The target is a histidine kinase/HSP90-like ATPase domain-containing protein from Planctomycetota, possibly a single domain of it.

Target sequence: MSHHWIDPKACQSLAILVETVSCALLTQHSSPICVEVDVEPELPVPGDGEKIADLVRNMVGQAIEHMGSKGGELMITAVDSATGVELEIADSGPALEERHTTIPFAAAALGAKVRWQNCPQGGVAATVAFRPQAGASRMAA

Starting nanobody, numbered sequentially like the target: QVQLVESGGGLVQAGGSLRLSCAASGFTFNNGLMAWYRQAPGKEREWVAAIQLEDGSTKYADSVKGRFTISRDNAKNTVYLQMNSLKPEDTAVYYCYVFSISSYWGQGTQVTVSA

Predicted starting complex, target first:
Amino acid sequence: MSHHWIDPKACQSLAILVETVSCALLTQHSSPICVEVDVEPELPVPGDGEKIADLVRNMVGQAIEHMGSKGGELMITAVDSATGVELEIADSGPALEERHTTIPFAAAALGAKVRWQNCPQGGVAATVAFRPQAGASRMAA
Amino acid sequence: QVQLVESGGGLVQAGGSLRLSCAASGFTFNNGLMAWYRQAPGKEREWVAAIQLEDGSTKYADSVKGRFTISRDNAKNTVYLQMNSLKPEDTAVYYCYVFSISSYWGQGTQVTVSA
Repeated sequence: MSHHWIDPKACQSLAILVETVSCALLTQHSSPICVEVDVEPELPVPGDGEKIADLVRNMVGQAIEHMGSKGGELMITAVDSATGVELEIADSGPALEERHTTIPFAAAALGAKVRWQNCPQGGVAATVAFRPQAGASRMAA
Repeated sequence: QVQLVESGGGLVQAGGSLRLSCAASGFTFNNGLMAWYRQAPGKEREWVAAIQLEDGSTKYADSVKGRFTISRDNAKNTVYLQMNSLKPEDTAVYYCYVFSISSYWGQGTQVTVSA
């Protein structure tokens, strides 16, 4: 049996998880959205893969919704730091003052912190700070 | 300055009930996600329940579904955790947490469930 799909529970690459979730969301939308994922291929998923997939689905879904029928640009990046992995989801939609954002329940289940900021050149960036993972910290040392 | 004050902890026998309160100040109760976490000795802090302050929707960890209820009173800036059918495994320090621009924790309240 060959698998052409990524099981979030078994996925170890954050890049693959983010790409798979984002692609699935975009195939259900008619809006012209240009997506770029700039996440190191070897960066591990920083916790429970199913919960992280749920969080990414919600956060990317919010970004897509705010860009509306005009579409726009979506940039997803991540860094691995001493305080844990940070994922950034930046969209070209309206300023924060013109949108409604909701912190997803998955953030609570993961113990992840979420914040939104206006980008200097327009649009909004959502940042997710995940809890440090023992394996990731030991590998980084 | 945001402050969260937990109360309502104590010692209770298995099968009993407790109601925890989390009073918030310096924070407007119109948007955000508030959650209860717990930490038993020697274990990592774990999520218990959360409530969306805007629409009142809730979610629970599997280990507490059907036994615990999170609720809120926006007029009092307070979130509650009703804990029924308590088990020794529920013994922990319970923390209130708010997800906002600057995330904040309370100091915690001890819950001890004796066999």

All structures and effects on binding described here are computed predictions, and none has been measured in the laboratory.

Predicted binding strength for the Q52W mutant is far lower than for the starting design, which remains the incumbent. In the binder's CDR2, Q52 hydrogen-bonds to the backbone of target I103 and rests against target F105. The tryptophan mutant cannot be placed reliably on the target, so its contacts are unknown. A rigid indole may be too large for this site and unable to reproduce the amide's hydrogen bond.

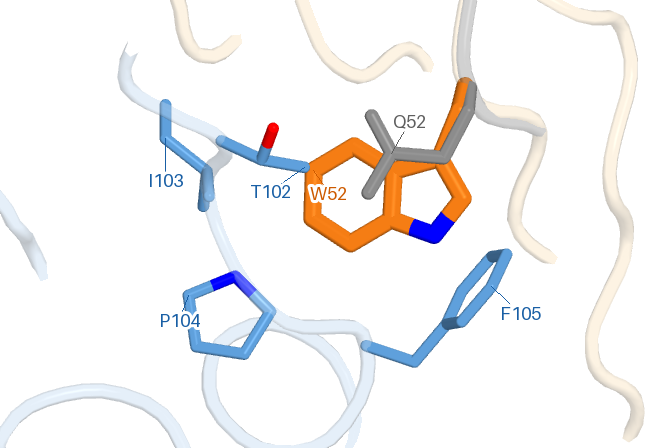
Q52W, overlaid on the starting pose near target T102, I103, P104 and F105, with the old side chain gray, the new one orange and target residues blue. These views use one predicted model apiece and draw its polar contacts as dashes; a bond that most other predictions lack is treated as absent in the text.

The L33I/A35P/S57T mutant is flagged as probably much looser than the incumbent and is discarded. In CDR1, L33 lies against target I103 and F105, while A35 grazes target A108; S57 in CDR2 grazes F105. Again no dependable complex emerges. Proline removes a backbone NH and could disturb the strand that carries it, but the three replacements cannot be judged separately.

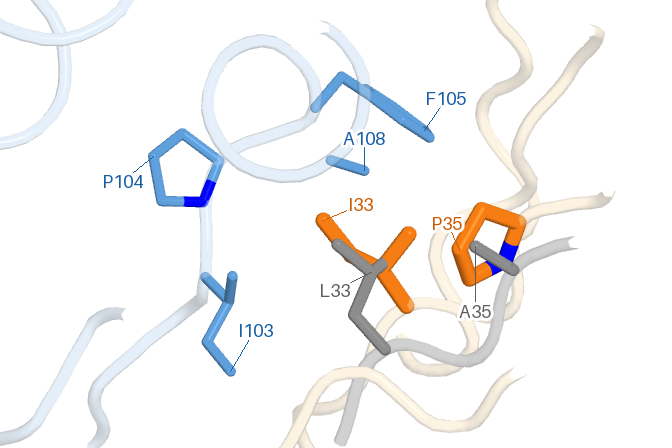
L33I and A35P, with target I103, P104, F105 and A108.

Modeling suggests that, upon Y97D, the binder gains affinity, and this mutant becomes the incumbent. The CDR3 tyrosine only brushes target K113, whereas the aspartate forms a salt bridge with it. Binder F99 also comes to rest against that lysine. Because the replacement is made alone, the gain belongs to position 97, most plausibly through pairing a short carboxylate with the positive charge on the target's strand.

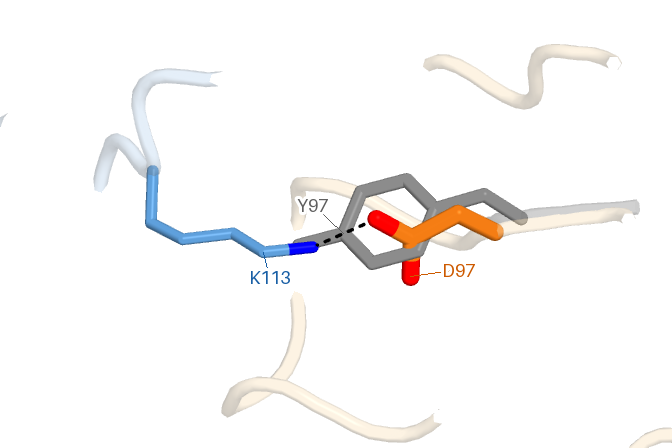
Y97D, with target K113.

What L33F/F99I/S103Y produces in the prediction is much weaker binding, and the incumbent stays. F33 keeps the leucine's contacts and adds target P104. In CDR3, I99 gives up the phenylalanine's packing against target I103, A107, A108, A112 and K113, making a main-chain hydrogen bond with target V114 instead. Y103 lies against target K113 and A129, where serine only grazed the lysine, and binder S102 gains a backbone hydrogen bond to K113. Binder Q52, however, loses contact with target F105. The lost packing may outweigh the additions, though no single replacement can be blamed.

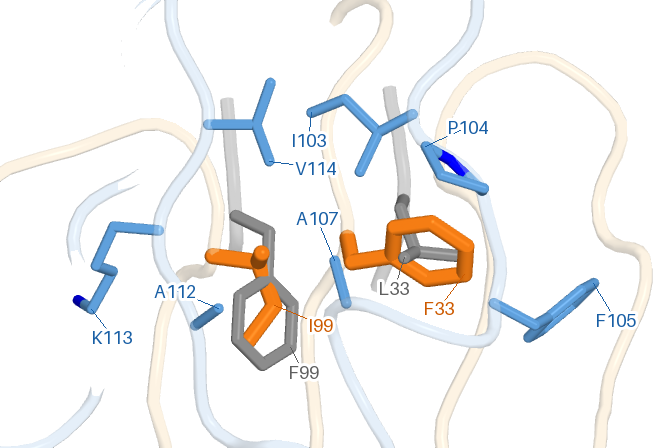
F99I and L33F, with target I103, P104, F105, A107, A112, K113 and V114.

For Q52L, the model expects binding to fall, so glutamine is retained. Leucine touches target T102 but neither hydrogen-bonds to the I103 backbone nor rests on F105. It is close to glutamine in size, so bulk alone is unlikely to explain the results at this position. Together with the tryptophan mutant, it points to a preference for a flexible polar side chain that can reach the target's main chain.

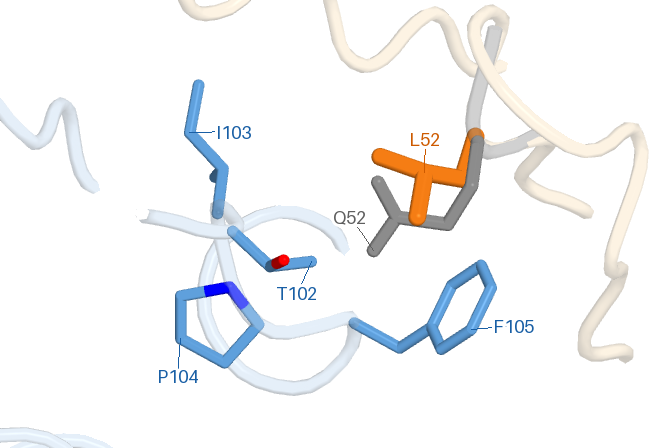
Q52L, with target T102, I103, P104 and F105.

With E54S/D97Y/S100A/I101Q, binding drops according to the model, and the mutant is set aside. In CDR2, serine trades the hydrogen bond from E54 to target H100 for a faint contact. Restoring Y97 removes the salt bridge to target K113, and binder F99 leaves that lysine too. In CDR3, A100 remains marginal, skimming target V114 as well as I103, while Q101 bonds to the backbone of target W116, where isoleucine had no stable partner. The lost salt bridge is a likely contributor, since this replacement reverses the earlier gain.

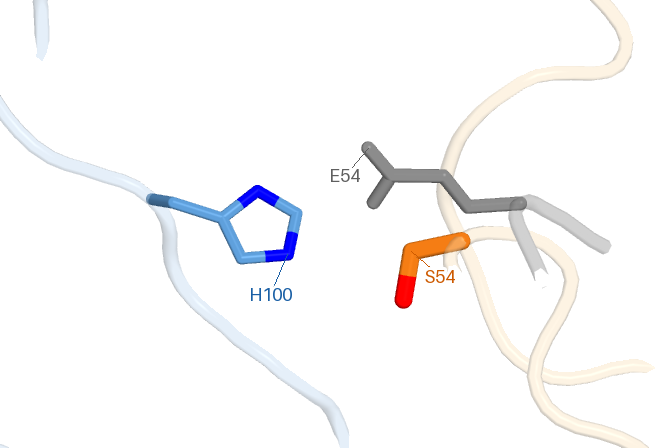
E54S, with target H100.

Binding strength for the T58I/F99L/S102D/S103W mutant is predicted to exceed that of the incumbent, which it replaces. L99 keeps the phenylalanine's contacts with target A107 and A108, releases I103, A112 and K113, and adds a main-chain hydrogen bond with target V114. W103 spreads over target K113, A129 and R131, far beyond the reach of serine, and binder I101 gains a backbone hydrogen bond to K113. D102, previously a serine without a stable contact, sits loosely by target K113 and R115; I58 in CDR2, like threonine, only skims target F105. CDR3 appears to settle along the target's strand while keeping its hold on the helix, although the credit cannot be divided among the replacements.

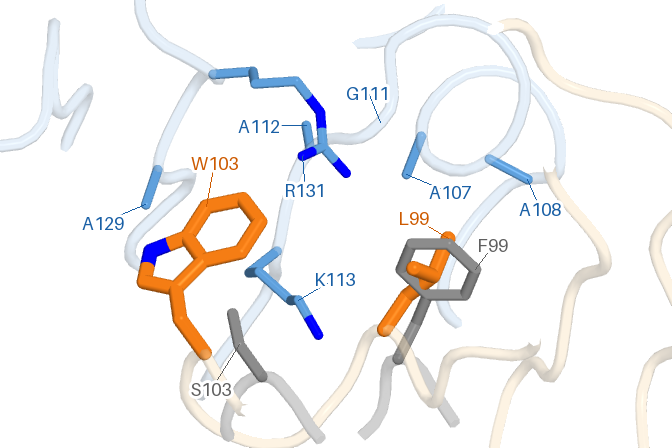
F99L and S103W, with target A107, A108, G111, A112, K113, A129 and R131.

Q52L/S57K/L99I/D102N is flagged as probably looser than the incumbent and is not kept. L52 again exchanges the hydrogen bond to target I103 and the F105 contact for a contact with T102. K57 lies against F105, as serine does in the incumbent. I99 preserves the V114 hydrogen bond and A108 contact, swapping target A107 for I103 and K113. N102 still brushes K113 but leaves R115, and binder W103 adds target A112. Q52L was unfavorable alone and may account for this result, leaving the other replacements unresolved.

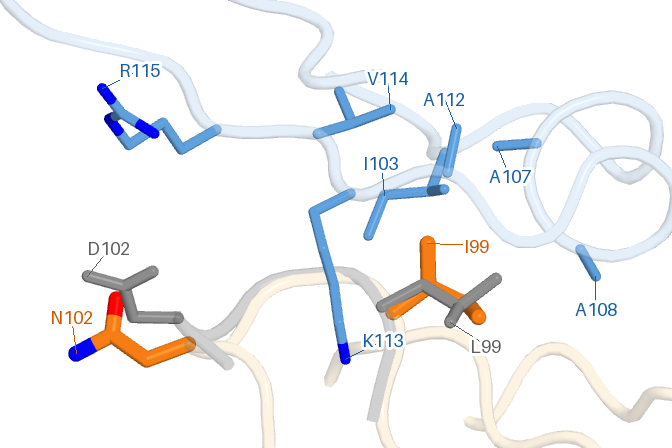
L99I and D102N, with target I103, A107, A108, A112, K113, V114 and R115.

Modeling suggests that, upon A35Y, the binder loses affinity, so alanine stays. The tyrosine presses against target A108, which alanine only grazes, and contacts appear from binder R45, L99 and W103 to target R131, G111 and P132, respectively. However, framework Y37 loses both its hydrogen bond to the A108 backbone and its contact with G111. The large ring probably crowds its neighbor away from the target helix, at a cost the added packing does not repay.

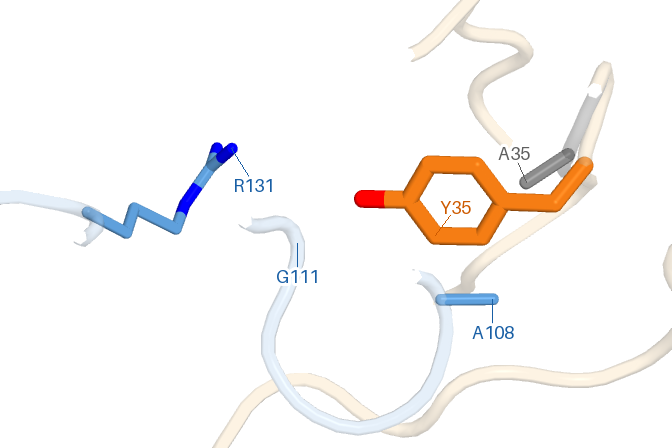
A35Y, with target A108, G111 and R131.

What E54K produces in the model is essentially unaltered binding, and the incumbent stands. Lysine hydrogen-bonds to target H100, as glutamate does. Histidine can either donate or accept a hydrogen bond, which may explain why a charge reversal is tolerated.

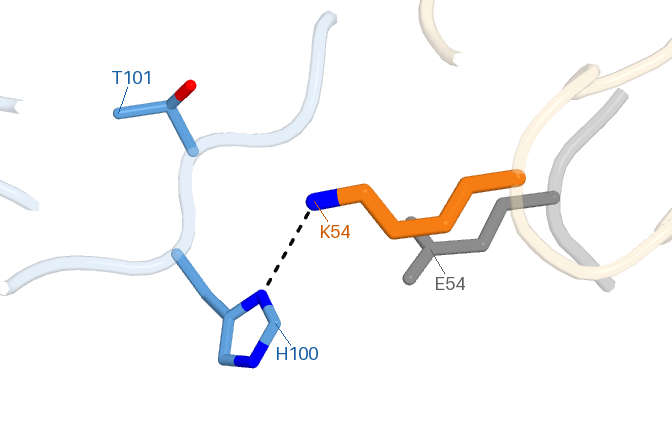
E54K, with target H100 and T101.

For E54S, the model expects binding to hold, and E54 is again retained. Serine makes no lasting contact with the target, so the hydrogen bond to H100 appears dispensable. This also suggests that the earlier decline of E54S/D97Y/S100A/I101Q arose from its other replacements.

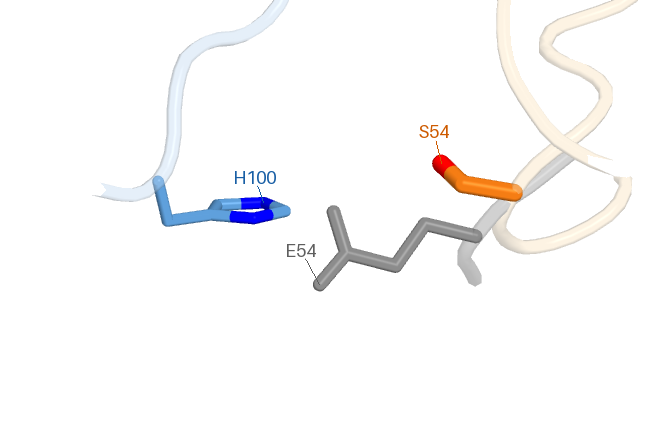
E54S, with target H100.

With E54S/D97Y/D102S, binding drops sharply according to the model, leaving the incumbent in place. S54 only skims target H100, and S102 loses the aspartate's loose association with target K113 and R115. Y97 bonds to the backbone of target A112 instead of forming the K113 salt bridge. The binder shifts: its L33 reaches target A108, but L99 leaves A108, and the backbone hydrogen bonds from binder V98 to K113 and from L99 to V114 disappear. As E54S alone is neutral, the loss probably comes from removing one or both CDR3 aspartates.

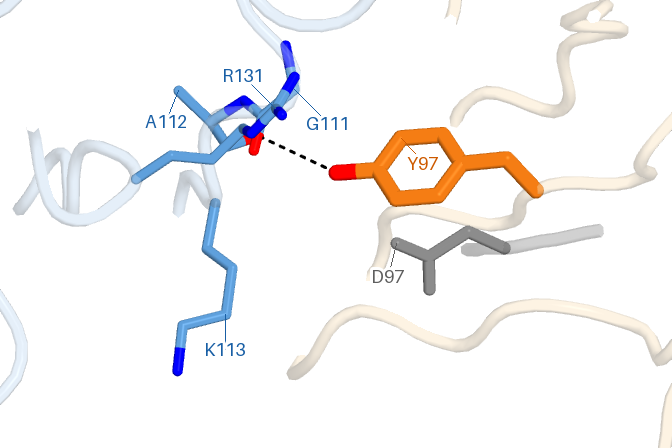
D97Y, with target G111, A112, K113 and R131.

Predicted binding strength for the D97Y/I101G/D102S/W103S mutant is far below that of the incumbent, and it is rejected. In the incumbent, all four positions meet target K113: D97 by a salt bridge, I101 through its backbone, D102 lightly, and W103 by packing that extends to A129 and R131. The mutant has no trustworthy placement. Removing the charges and the aromatic surface, while adding a flexible glycine, plausibly leaves CDR3 poorly anchored.

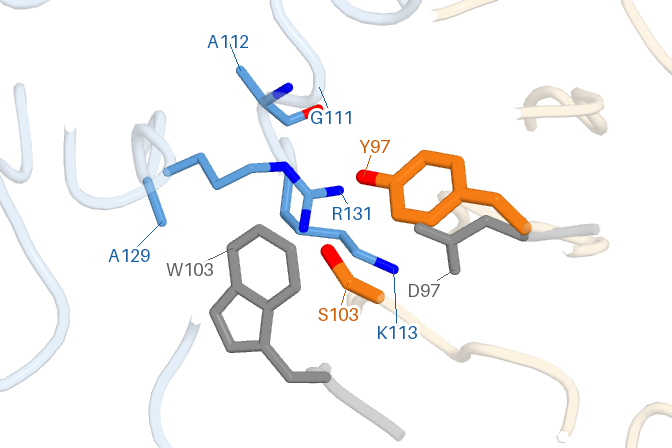
W103S and D97Y, overlaid on the incumbent's pose near target G111, A112, K113, A129 and R131.

E54R/I58T/D97P/D102S is flagged as probably much looser than the incumbent and is also dropped. R54 leans on target H100 without the hydrogen bond, while T58 and S102 remain peripheral, grazing target F105 and K113, respectively. P97 has no stable target contact, so the salt bridge is gone. Binder V98 and L99 again lose their backbone hydrogen bonds to K113 and V114, and L99 leaves target A107. This mutant and E54S/D97Y/D102S both lack the two aspartates, suggesting that one or both help align CDR3 with the target's strand.

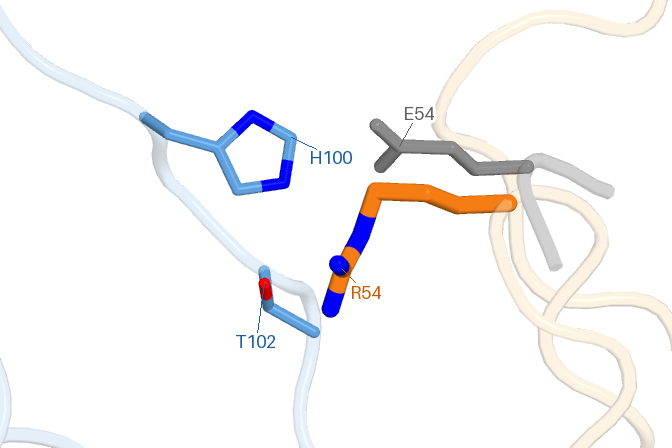
E54R, with target H100 and T102.

Modeling suggests that, upon N31D/I58F/I101E, the binder gains affinity, making this mutant the incumbent. Position 31 in CDR1 has no stable target contact before or after, and F58 only skims target F105, as isoleucine does. E101 retains the backbone hydrogen bond to target K113, while binder L99 loses target A107. These contacts do not explain the gain. Added negative charge may complement target K113 and R115, but no new salt bridge is seen.

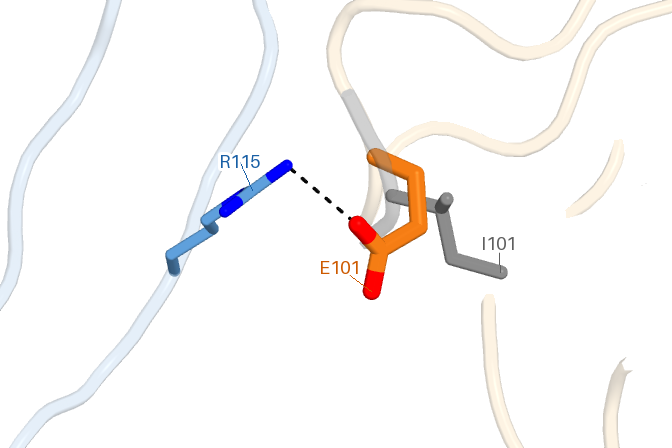
I101E, with target R115.

This last incumbent is the best design overall, with a confidently modeled interface and predicted binding far stronger than at the start. It carries N31D/T58F/Y97D/F99L/I101E/S102D/S103W.

Final sequence: QVQLVESGGGLVQAGGSLRLSCAASGFTFNDGLMAWYRQAPGKEREWVAAIQLEDGSFKYADSVKGRFTISRDNAKNTVYLQMNSLKPEDTAVYYCDVLSEDWYWGQGTQVTVSA

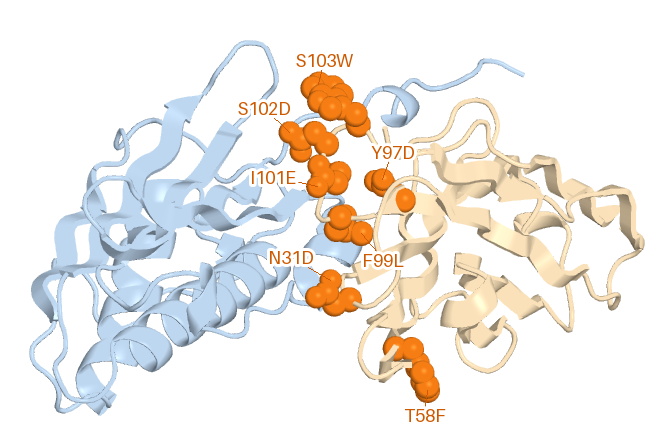
The final complex, with the target pale blue, the binder pale orange and side chains that differ from the start as orange spheres.

The predictions favor a binder that engages two neighboring parts of this target. The first is the nonpolar stretch from I103 to A109, covered by binder L33, W47, A50, K59 and L99, with Q52 and Y37 hydrogen-bonding to the target backbone at I103 and A108. Here they favor glutamine over leucine or tryptophan at binder position 52, and a small residue at 35 that leaves Y37 undisturbed. Position 54 accepts glutamate, lysine or serine.

The second is the target strand bearing K113 and V114. An aspartate at binder position 97, paired with K113, is the best-supported improvement, and backbone hydrogen bonds from binder residues 98, 99 and 101 accompany it. Leucine at 99, acidic residues at 101 and 102, and tryptophan at 103 against target R131 belong to the favored design, though each was tested only in combination. The predictions argue against removing the charge at 97, disrupting the main-chain pairing with this strand, or adding nonpolar bulk at the expense of the hydrogen bonds made by Q52 and Y37.